Designing a minibinder for an arginine-rich site on a bacterial histidine kinase

This site on a bacterial histidine kinase mixes many arginines with aromatic and aliphatic side chains. A binder has to cover the nonpolar surface while leaving the positive charges either paired or exposed to water. The structures and outcomes described here all come from a structural model, and are plausible predictions that no experiment has checked.

The target sequence is: MDEASIAAAILSGPDAIIAADRDGVVTFWNAGAQRIFGFTAEQAVGESLDLIIPERLRARHWAGWKQVMATGQSRYGTGDLLAVPALRQDGTRISVEFTIHPLRDENGDMAGFAATLRDVTARFEETRQLRRQLAALS

The starting design, a 67-residue minibinder, is: SLEEFKDILKEYGDGELYDEIKEAFKDSEEEAYEFLSSIFKLFDIDDDRDIEDYLLWLKFEFYIFKP

Computed backbone of the complex, before any changes:
């Protein structure tokens, strides 16, 4: 069993995985990503990550993206879980939790990101409803 | 004000994030306030889902983009 065979199994598996290059153009989009976001790989690969970013947040996303691609530095720790609002193809607002892996070229400069993602919309909705119930008791 | 942002972050369990932001801007209250408020104005403060999304996006920018 070699690393290439293991990687192929994981990338074609049920977990949602995407990748994008330095310009934020999607380079990889598996079946898990299609399940979460609705876009097929044919629709997503070659497109900007704008396809899943709420419009009001796009300007700030790209400003920060350019900074990270230029500096190669973040405060992100390996294995840290972050979440963001995102959009499905049908315009539905969802919450996605993710881990990211910076992609680097031979000089160590940023070449993009890969991410493993989970749809946590239902979990966040449950937390929000509990918070409302607790506030009503105060 | 910075106190209002501190209170919001603490209410949602993110008090440590507030301290990290203050430290990242070398305790410049003006810069910390600008960072917190420039993101906040994109969200509707009367909508608790938007407050949650604000906090998520704040963390994302702070940790990933390293302002």
């Amino acid at each position: 069993m070699d690393e290439a065979s293991i990687a192929a199994a994981i990338l074609s598996g049920p977990d949602a995985i995407i990748a994008a290059d330095r310009d934020g153009v999607v380079t990889f989009w598996n079946a898990g990503a299609q399940r979460i976001f609705g876009f097929t790989a044919e629709q997503a690969v070659g497109e900007s990550l704008d396809l899943i970013i709420p419009e009001r947040l796009r300007a700030r996303h790209w400003a920060g993206w350019k900074q990270v691609m230029a500096t190669g530095q973040s405060r992100y720790g390996t294995g840290d879980l972050l979440a963001v609002p995102a959009l499905r193809q049908d315009g539905t607002r969802i919450s996605v939790e993710f881990t990211i892996h910076p992609l680097r070229d031979e000089n160590g400069d940023m070449a993009g990101f890969a991410a493993t993602l989970r749809d946590v919309t239902a979990r966040f909705e449950e937390t929000r409803q509990l918070r409302r119930q607790l506030a009503a008791l105060s | 004000s910075l106190e209002e942002f501190k209170d919001i972050l603490k209410e949602y369990g993110d008090g440590e994030l507030y301290d990290e932001i203050k430290e990242a801007f070398k305790d410049s209250e003006e810069e910390a306030y600008e960072f917190l408020s420039s993101i906040f104005k994109l969200f509707d403060i009367d909508d608790d889902r938007d407050i949650e999304d604000y906090l998520l996006w704040l963390k994302f920018e702070f940790y990933i983009f390293k302002p």

The binder meets the target mainly through its fourth helix, with help from the third. Each candidate is made from the reference, the best design so far, and is compared with it. All changes are in the binder.

With F40S/L56M, predicted affinity rises. Leu56, in the fourth helix, lies against target Ala83 and Phe124. Methionine keeps both and also reaches target Val84, Pro85 and Ser95, so its longer, flexible chain may fit this strand surface better. Binder Asp53 also gains a salt bridge to target Arg56. Position 40, in the third helix, has no lasting target contact either way, but its contribution cannot be separated out. This candidate becomes the reference.

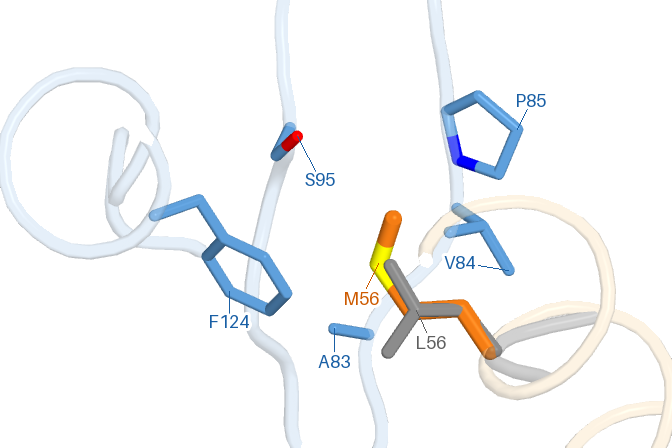
L56M beside target Ala83, Val84, Pro85, Ser95 and Phe124, with the old side chain gray, the new one orange and target residues blue. Dashes in these pictures mark polar contacts in a single prediction; the discussion ignores those that don't recur across predictions.

Predicted affinity falls with D48H/R49A/E52P, near the start of the fourth helix. Binder Asp48 gives up its salt bridge to target Arg132, and Glu52 its bridges to target Arg128 and Arg131. Ala49 removes a positive charge from beside target arginines and makes a backbone hydrogen bond to Arg128, but this apparently does not compensate. Proline may also strain the helix.

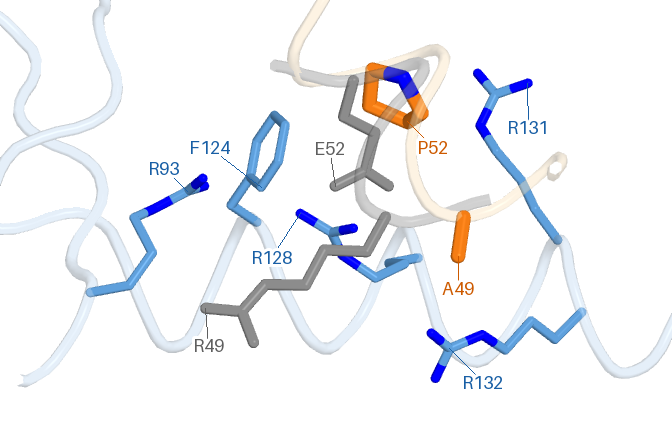
E52P and R49A with target Arg93, Phe124, Arg128, Arg131 and Arg132.

D48E/E52D/F62Q brings a large fall in predicted affinity, and the model cannot place the binder reliably. Both acids keep their charge but change length, which could misalign their salt bridges to the target's arginines. Glutamine also removes the ring that binder Phe62 rests against target Arg75.

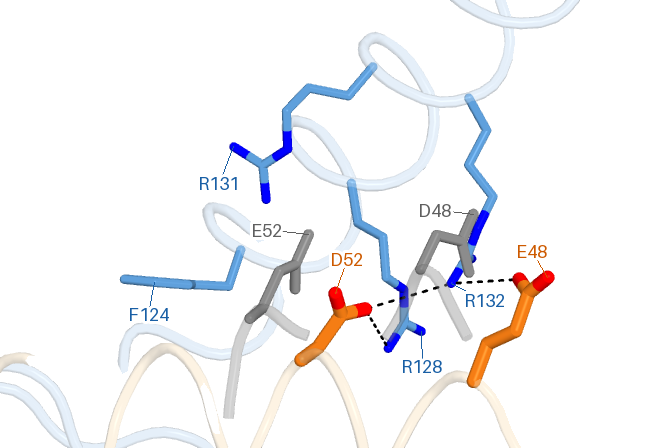
E52D and D48E with target Phe124, Arg128, Arg131 and Arg132.

For S38W/D50Y, predicted affinity falls steeply, and the complex has no dependable arrangement. In the reference, binder Asp50 pairs with target Arg56 and Arg93, which tyrosine cannot do by charge. Ser38, in the third helix, only grazes target Arg60, and tryptophan may be too large there.

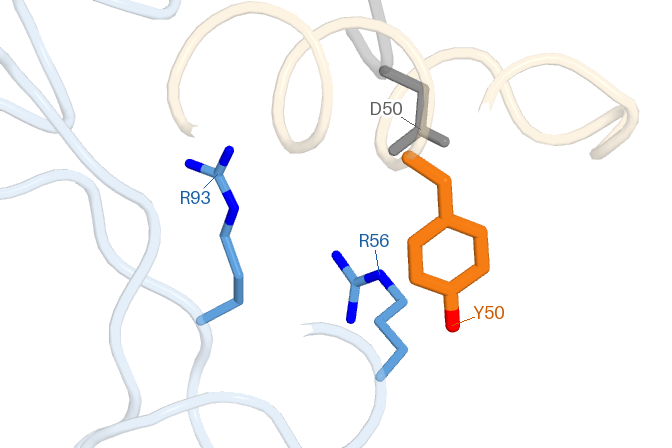
D50Y with target Arg56 and Arg93.

Predicted affinity falls sharply with D50W/E61W/F65Y, leaving the binder's position uncertain. The tryptophans remove the acids that pair with target Arg56, Arg93 and Arg60. Tyrosine adds a hydroxyl where binder Phe65 nestles among target His61, Gly64, Trp65 and Val68. Lost charge pairing and added bulk are both plausible causes.

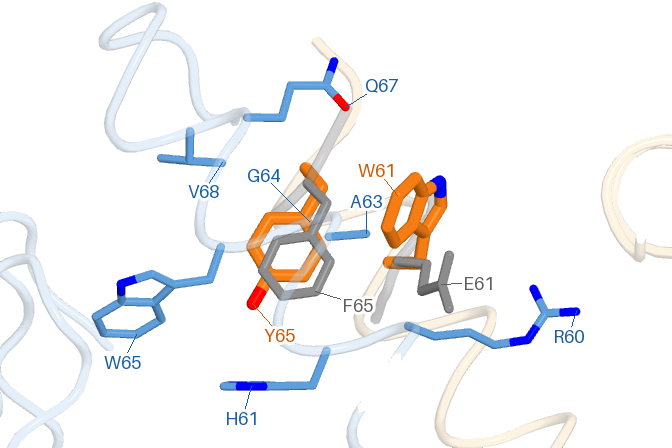
F65Y and E61W with target Arg60, His61, Gly64, Trp65, Gln67 and Val68.

A24L/S38F makes predicted affinity fall a long way, with no reliable model of the complex. Binder Ala24, in the second helix, and Ser38 only brush target Arg75 and Arg60, respectively. Such light contacts explain little, though larger side chains could crowd the interface or the binder's own fold.

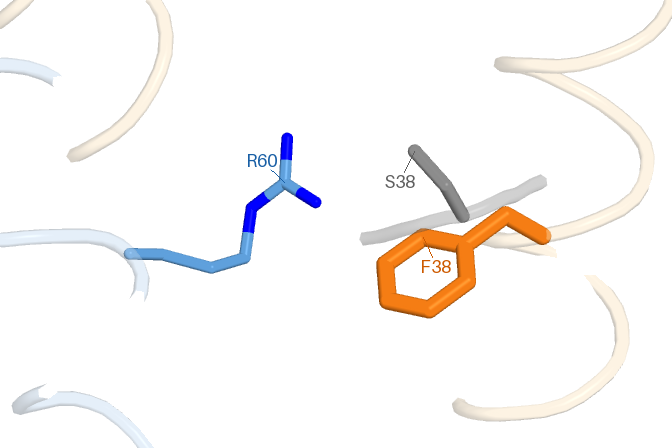
S38F near target Arg60, with the variant laid onto the reference's pose.

With F43L/K59F, predicted affinity falls heavily and no clear binding mode emerges. Binder Phe43, in the loop before the fourth helix, covers target Arg56 and Leu57, which leucine may do less well. Lys59, within that helix, trades a flexible, charged chain at the fringe of target Leu82 for a rigid ring.

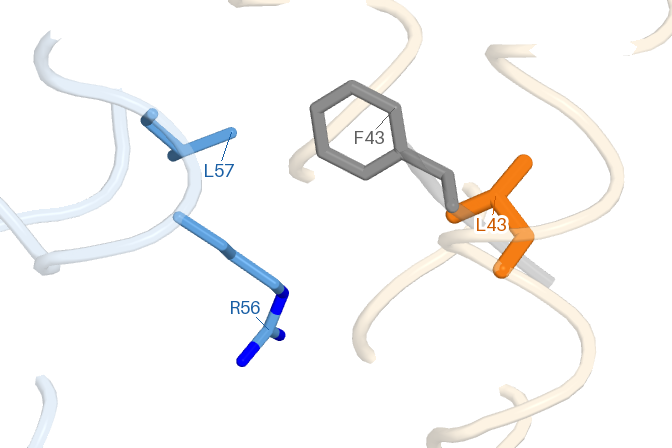
F43L with target Arg56 and Leu57.

A large fall in predicted affinity follows E52K/F60N/I64P, and the binder's placement becomes unreliable. Lys52 puts positive charge where an acid paired with target Arg128 and Arg131. Asn60 removes the ring contacting target His61, Val84 and Phe98. Proline may distort the helix where Ile64 meets target Tyr76, Leu82 and Ile100. Any of these could be responsible.

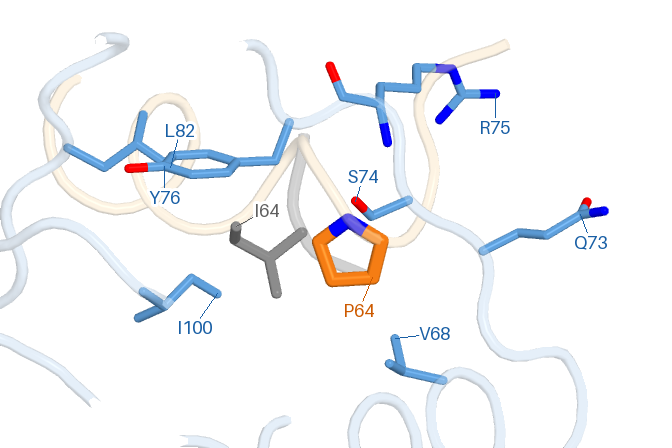
I64P, laid onto the reference's pose, among target residues including Tyr76, Leu82 and Ile100.

For E52L/F65L, predicted affinity falls markedly. Binder Leu52 still touches target Arg128 but cannot form salt bridges. Binder Leu65 reaches only target Gly64, whereas phenylalanine also met His61, Trp65 and Val68. Charge pairing and nonpolar coverage thus shrink together, and a new bridge from binder Asp48 to target Arg128 seems insufficient to offset them.

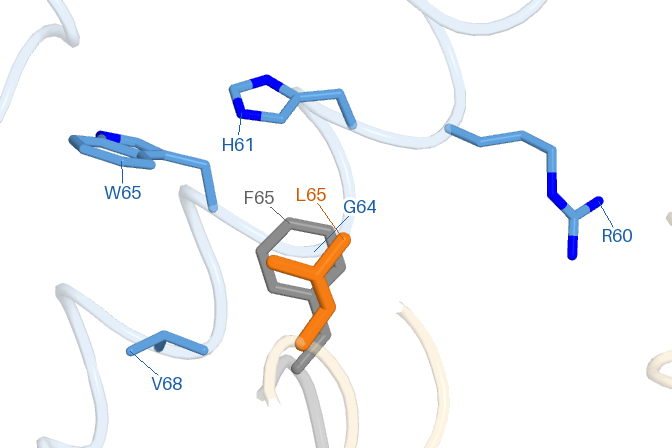
F65L with target Arg60, His61, Gly64, Trp65 and Val68.

Predicted affinity rises with S1G/R49Q/I64M. Binder Gln49 stays against target Arg128 without arginine's positive charge, which probably eases repulsion from Arg128 and Arg93. Binder Met64 keeps isoleucine's contacts with target Tyr76, Leu82 and Ile100 and extends to Phe113. Residue 1 has no stable target contact before or after. Charge relief and fuller packing may both help, even as binder residues 62 and 65 lose backbone hydrogen bonds to the target. All three changes carry forward into the new reference.

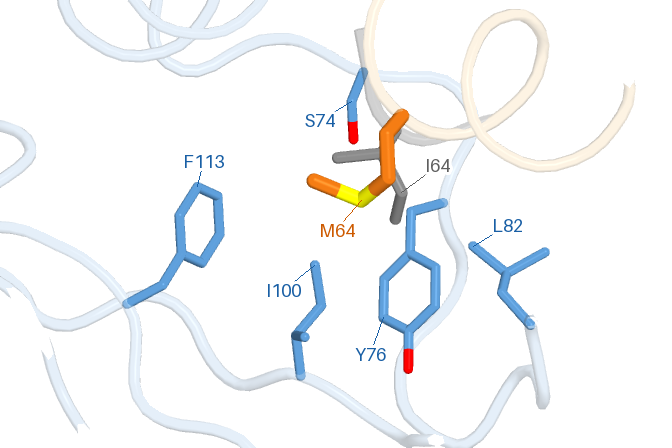
I64M with target Ser74, Tyr76, Leu82, Ile100 and Phe113.

D14Q/A32F makes predicted affinity fall steeply. Neither position, in the second and third helices, keeps contact with the target before or after. However, binder Ile39 and Leu42 come away from target Arg60, and Phe43 from target Arg56, while new polar contacts appear elsewhere. This suggests an indirect effect, perhaps the bulky Phe32 shifting the third helix.

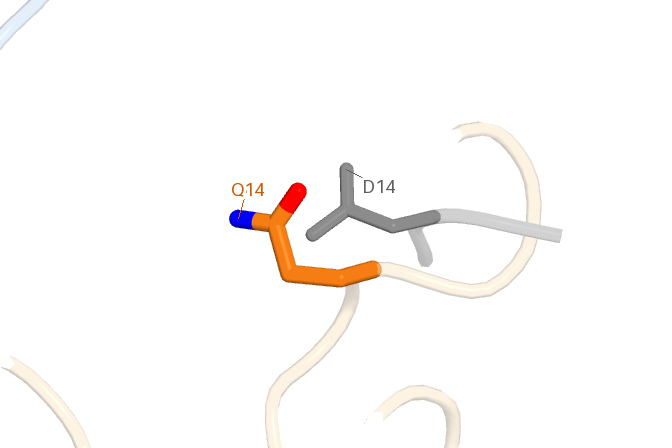
D14Q, with no target residue close enough to be drawn.

With L42F/F62Y/F65Y, the fall in predicted affinity is large. Binder Tyr62 and Tyr65 keep the packing of the phenylalanines, and Tyr65 adds a hydrogen bond to target His61. Binder Phe42 loses leucine's contact with target Arg60 and its backbone hydrogen bond to target Arg56, and binder Ile39 and Phe43 also lose contacts. Disruption around the third helix looks the likelier cause, though the hydroxyls may carry a cost too.

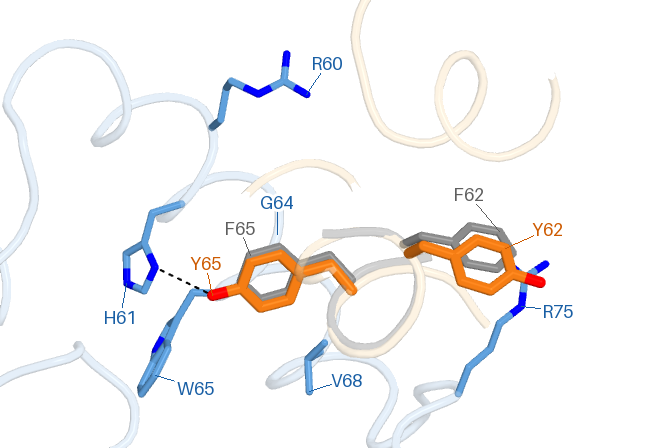
F65Y and F62Y with target Arg60, His61, Gly64, Trp65, Val68 and Arg75.

Predicted affinity falls sharply for E61I/P67M. Binder Ile61 touches target Arg60 but cannot replace glutamate's salt bridge. At the binder's C-terminus, Met67 loses proline's backbone hydrogen bond to target Arg75 and only skims that residue and Gly64. Trading polar links for loose nonpolar contact probably suits these arginines poorly.

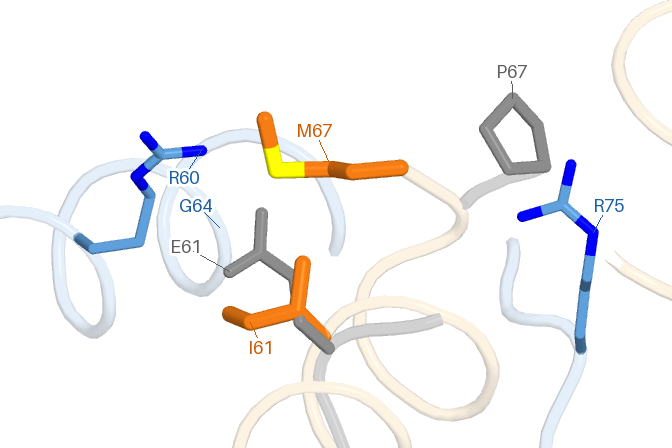
P67M and E61I with target Arg60, Gly64 and Arg75, the old binder laid onto the new pose.

E31A/K66M leaves predicted affinity essentially unchanged. Position 31, in the third helix, has no persistent target contact. In the binder's tail, Lys66 lightly touches target Ser74 and Arg75, while Met66 forms a backbone-to-backbone hydrogen bond with Arg75. That bond needs no particular side chain and brings no evident gain, so the reference stays.

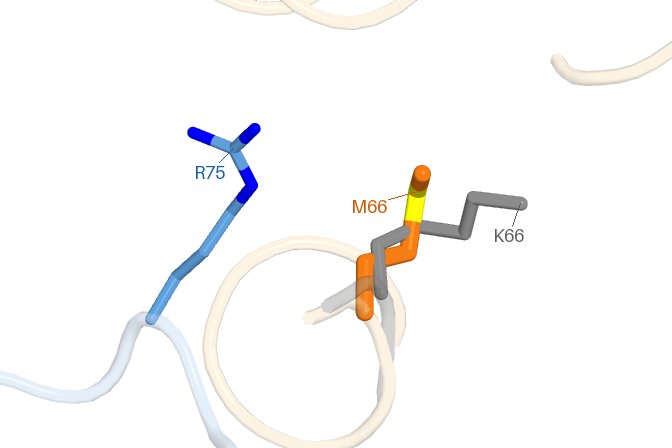
K66M beside target Arg75.

With D7N/D27E/K66M, predicted affinity falls substantially. Here Met66 only grazes target Ser74 and Arg75, and positions 7 and 27 make no lasting target contact. Binder Tyr63 loses its packing against target Arg75, and Met64 loses target Leu82. Since K66M was tolerated in the previous candidate, suspicion falls on the other changes, but the contacts do not show how they act.

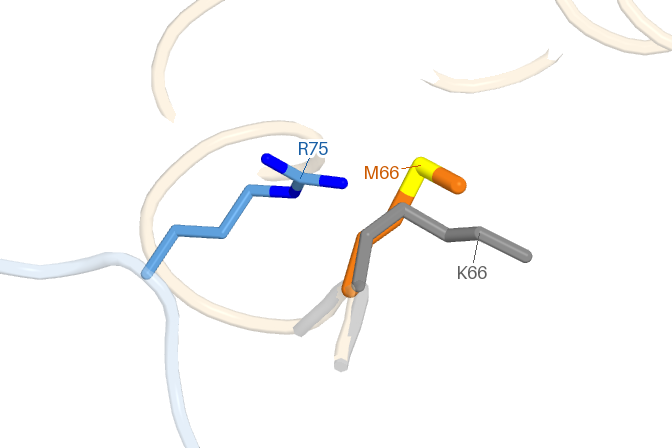
K66M and the neighboring target residue Arg75.

Predicted affinity falls with M64G/P67I. Binder Ile67 keeps the backbone hydrogen bond to target Arg75. Gly64, however, has no side chain to fill the space among target Tyr76, Leu82, Ile100 and Phe113, and binder Phe65 loses target Trp65. The emptied pocket and glycine's weak helix preference are the likely costs.

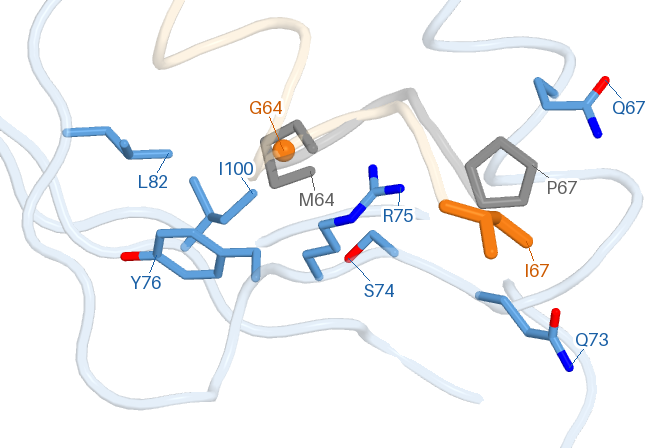
M64G and P67I among target residues including Arg75, Tyr76, Leu82 and Ile100.

D50R/M56W/F62D produces a steep fall in predicted affinity, with no trustworthy placement of the binder. Arg50 turns the partner of target Arg56 into a like charge. Trp56 may overfill the space methionine occupies by target Ala83, Val84 and Pro85. Asp62 could in principle pair with target Arg75, but it removes the ring that lay against it.

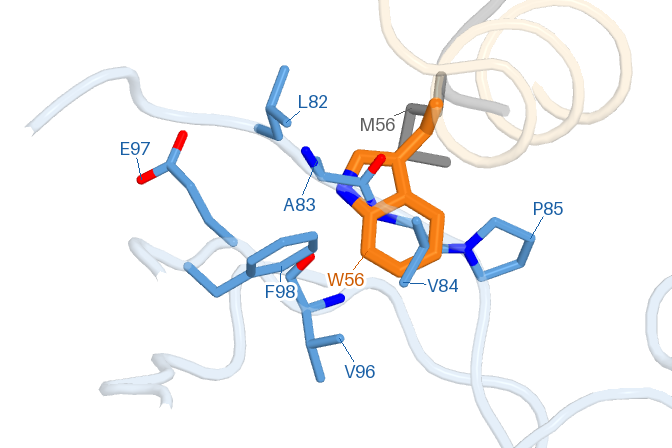
M56W, laid onto the reference's pose, beside target residues including Ala83, Val84, Pro85 and Phe98.

For K59L/Y63K/M64R, predicted affinity falls greatly and the binding geometry is unresolved. Leu59 seems a modest change next to target Leu82. Lys63, though, replaces a ring lying against target Arg75 and Leu82 with a positive charge, and Arg64 brings another to methionine's nonpolar pocket. Repulsion and the cost of burying charge are reasonable explanations.

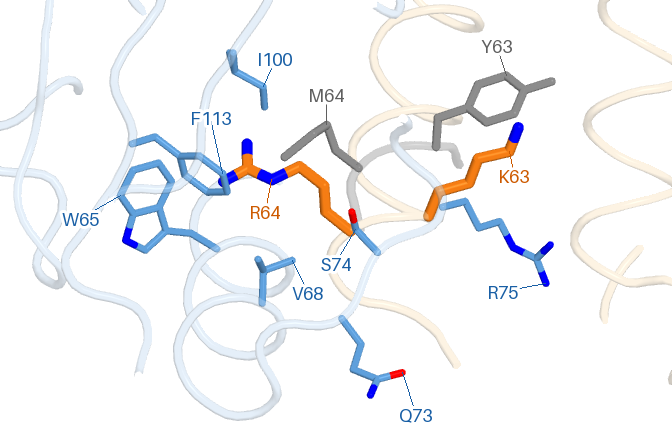
M64R and Y63K, laid onto the reference's pose, with target residues including Trp65, Arg75, Ile100 and Phe113.

With Y12N/S40L/M56A, predicted affinity falls strongly, and the model finds no convincing complex. Asn12 removes the first-helix ring that rests on target Arg131. Ala56 is probably too short to span the surface from target Ala83 to Phe124 as methionine does. Ser40 has no regular target contact, so any effect of leucine there is unexplained.

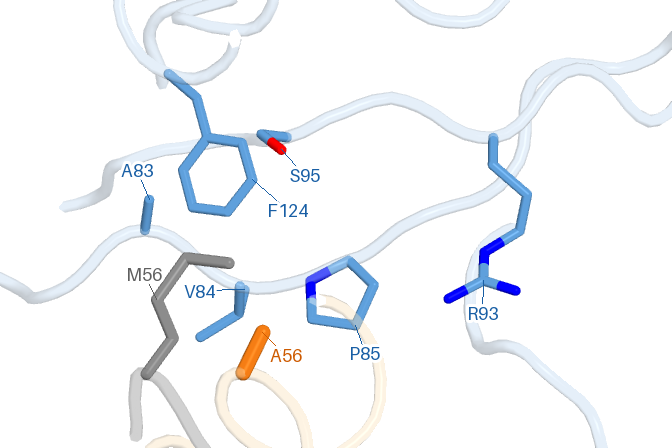
M56A with target Ala83, Val84, Pro85, Arg93, Ser95 and Phe124.

The best design overall carries S1G/F40S/R49Q/L56M/I64M. Its predicted affinity is higher than the starting design's, and its interface is modelled with confidence.

Its sequence is: GLEEFKDILKEYGDGELYDEIKEAFKDSEEEAYEFLSSISKLFDIDDDQDIEDYLMWLKFEFYMFKP

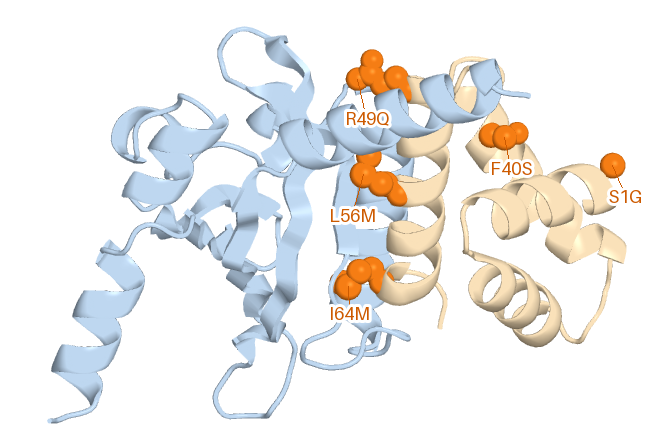
The final complex, with the target pale blue, the binder pale orange and side chains that differ from the start as orange spheres.

The predictions favor a fourth helix that combines close nonpolar packing with acidic partners for the target's arginines, although no change was tested alone. Methionine suits binder position 56, over the target's strand surface, and position 64, where it reaches target Phe113. Aromatic rings at binder positions 57, 60, 62, 63 and 65 complete this face, while the backbone of Tyr63 hydrogen-bonds to target Arg75 and Tyr76.

The favored acids are binder Asp48 for target Arg132, Glu52 for Arg128, Asp50 and Asp53 for Arg56 and Arg93, and Glu61 for Arg60. Neutral glutamine appears preferable to arginine at binder position 49. Binder Ile39, Leu42 and Phe43 support the interface around target Arg56, Leu57 and Arg60.

The predictions argue against removing those acids, placing positive charge near the target's arginines or in its nonpolar pockets, and putting proline or glycine in the binding helix. They also disfavor much smaller or bulkier residues at binder positions 56 and 64, and added bulk in the third helix, even where it makes no direct contact with the target.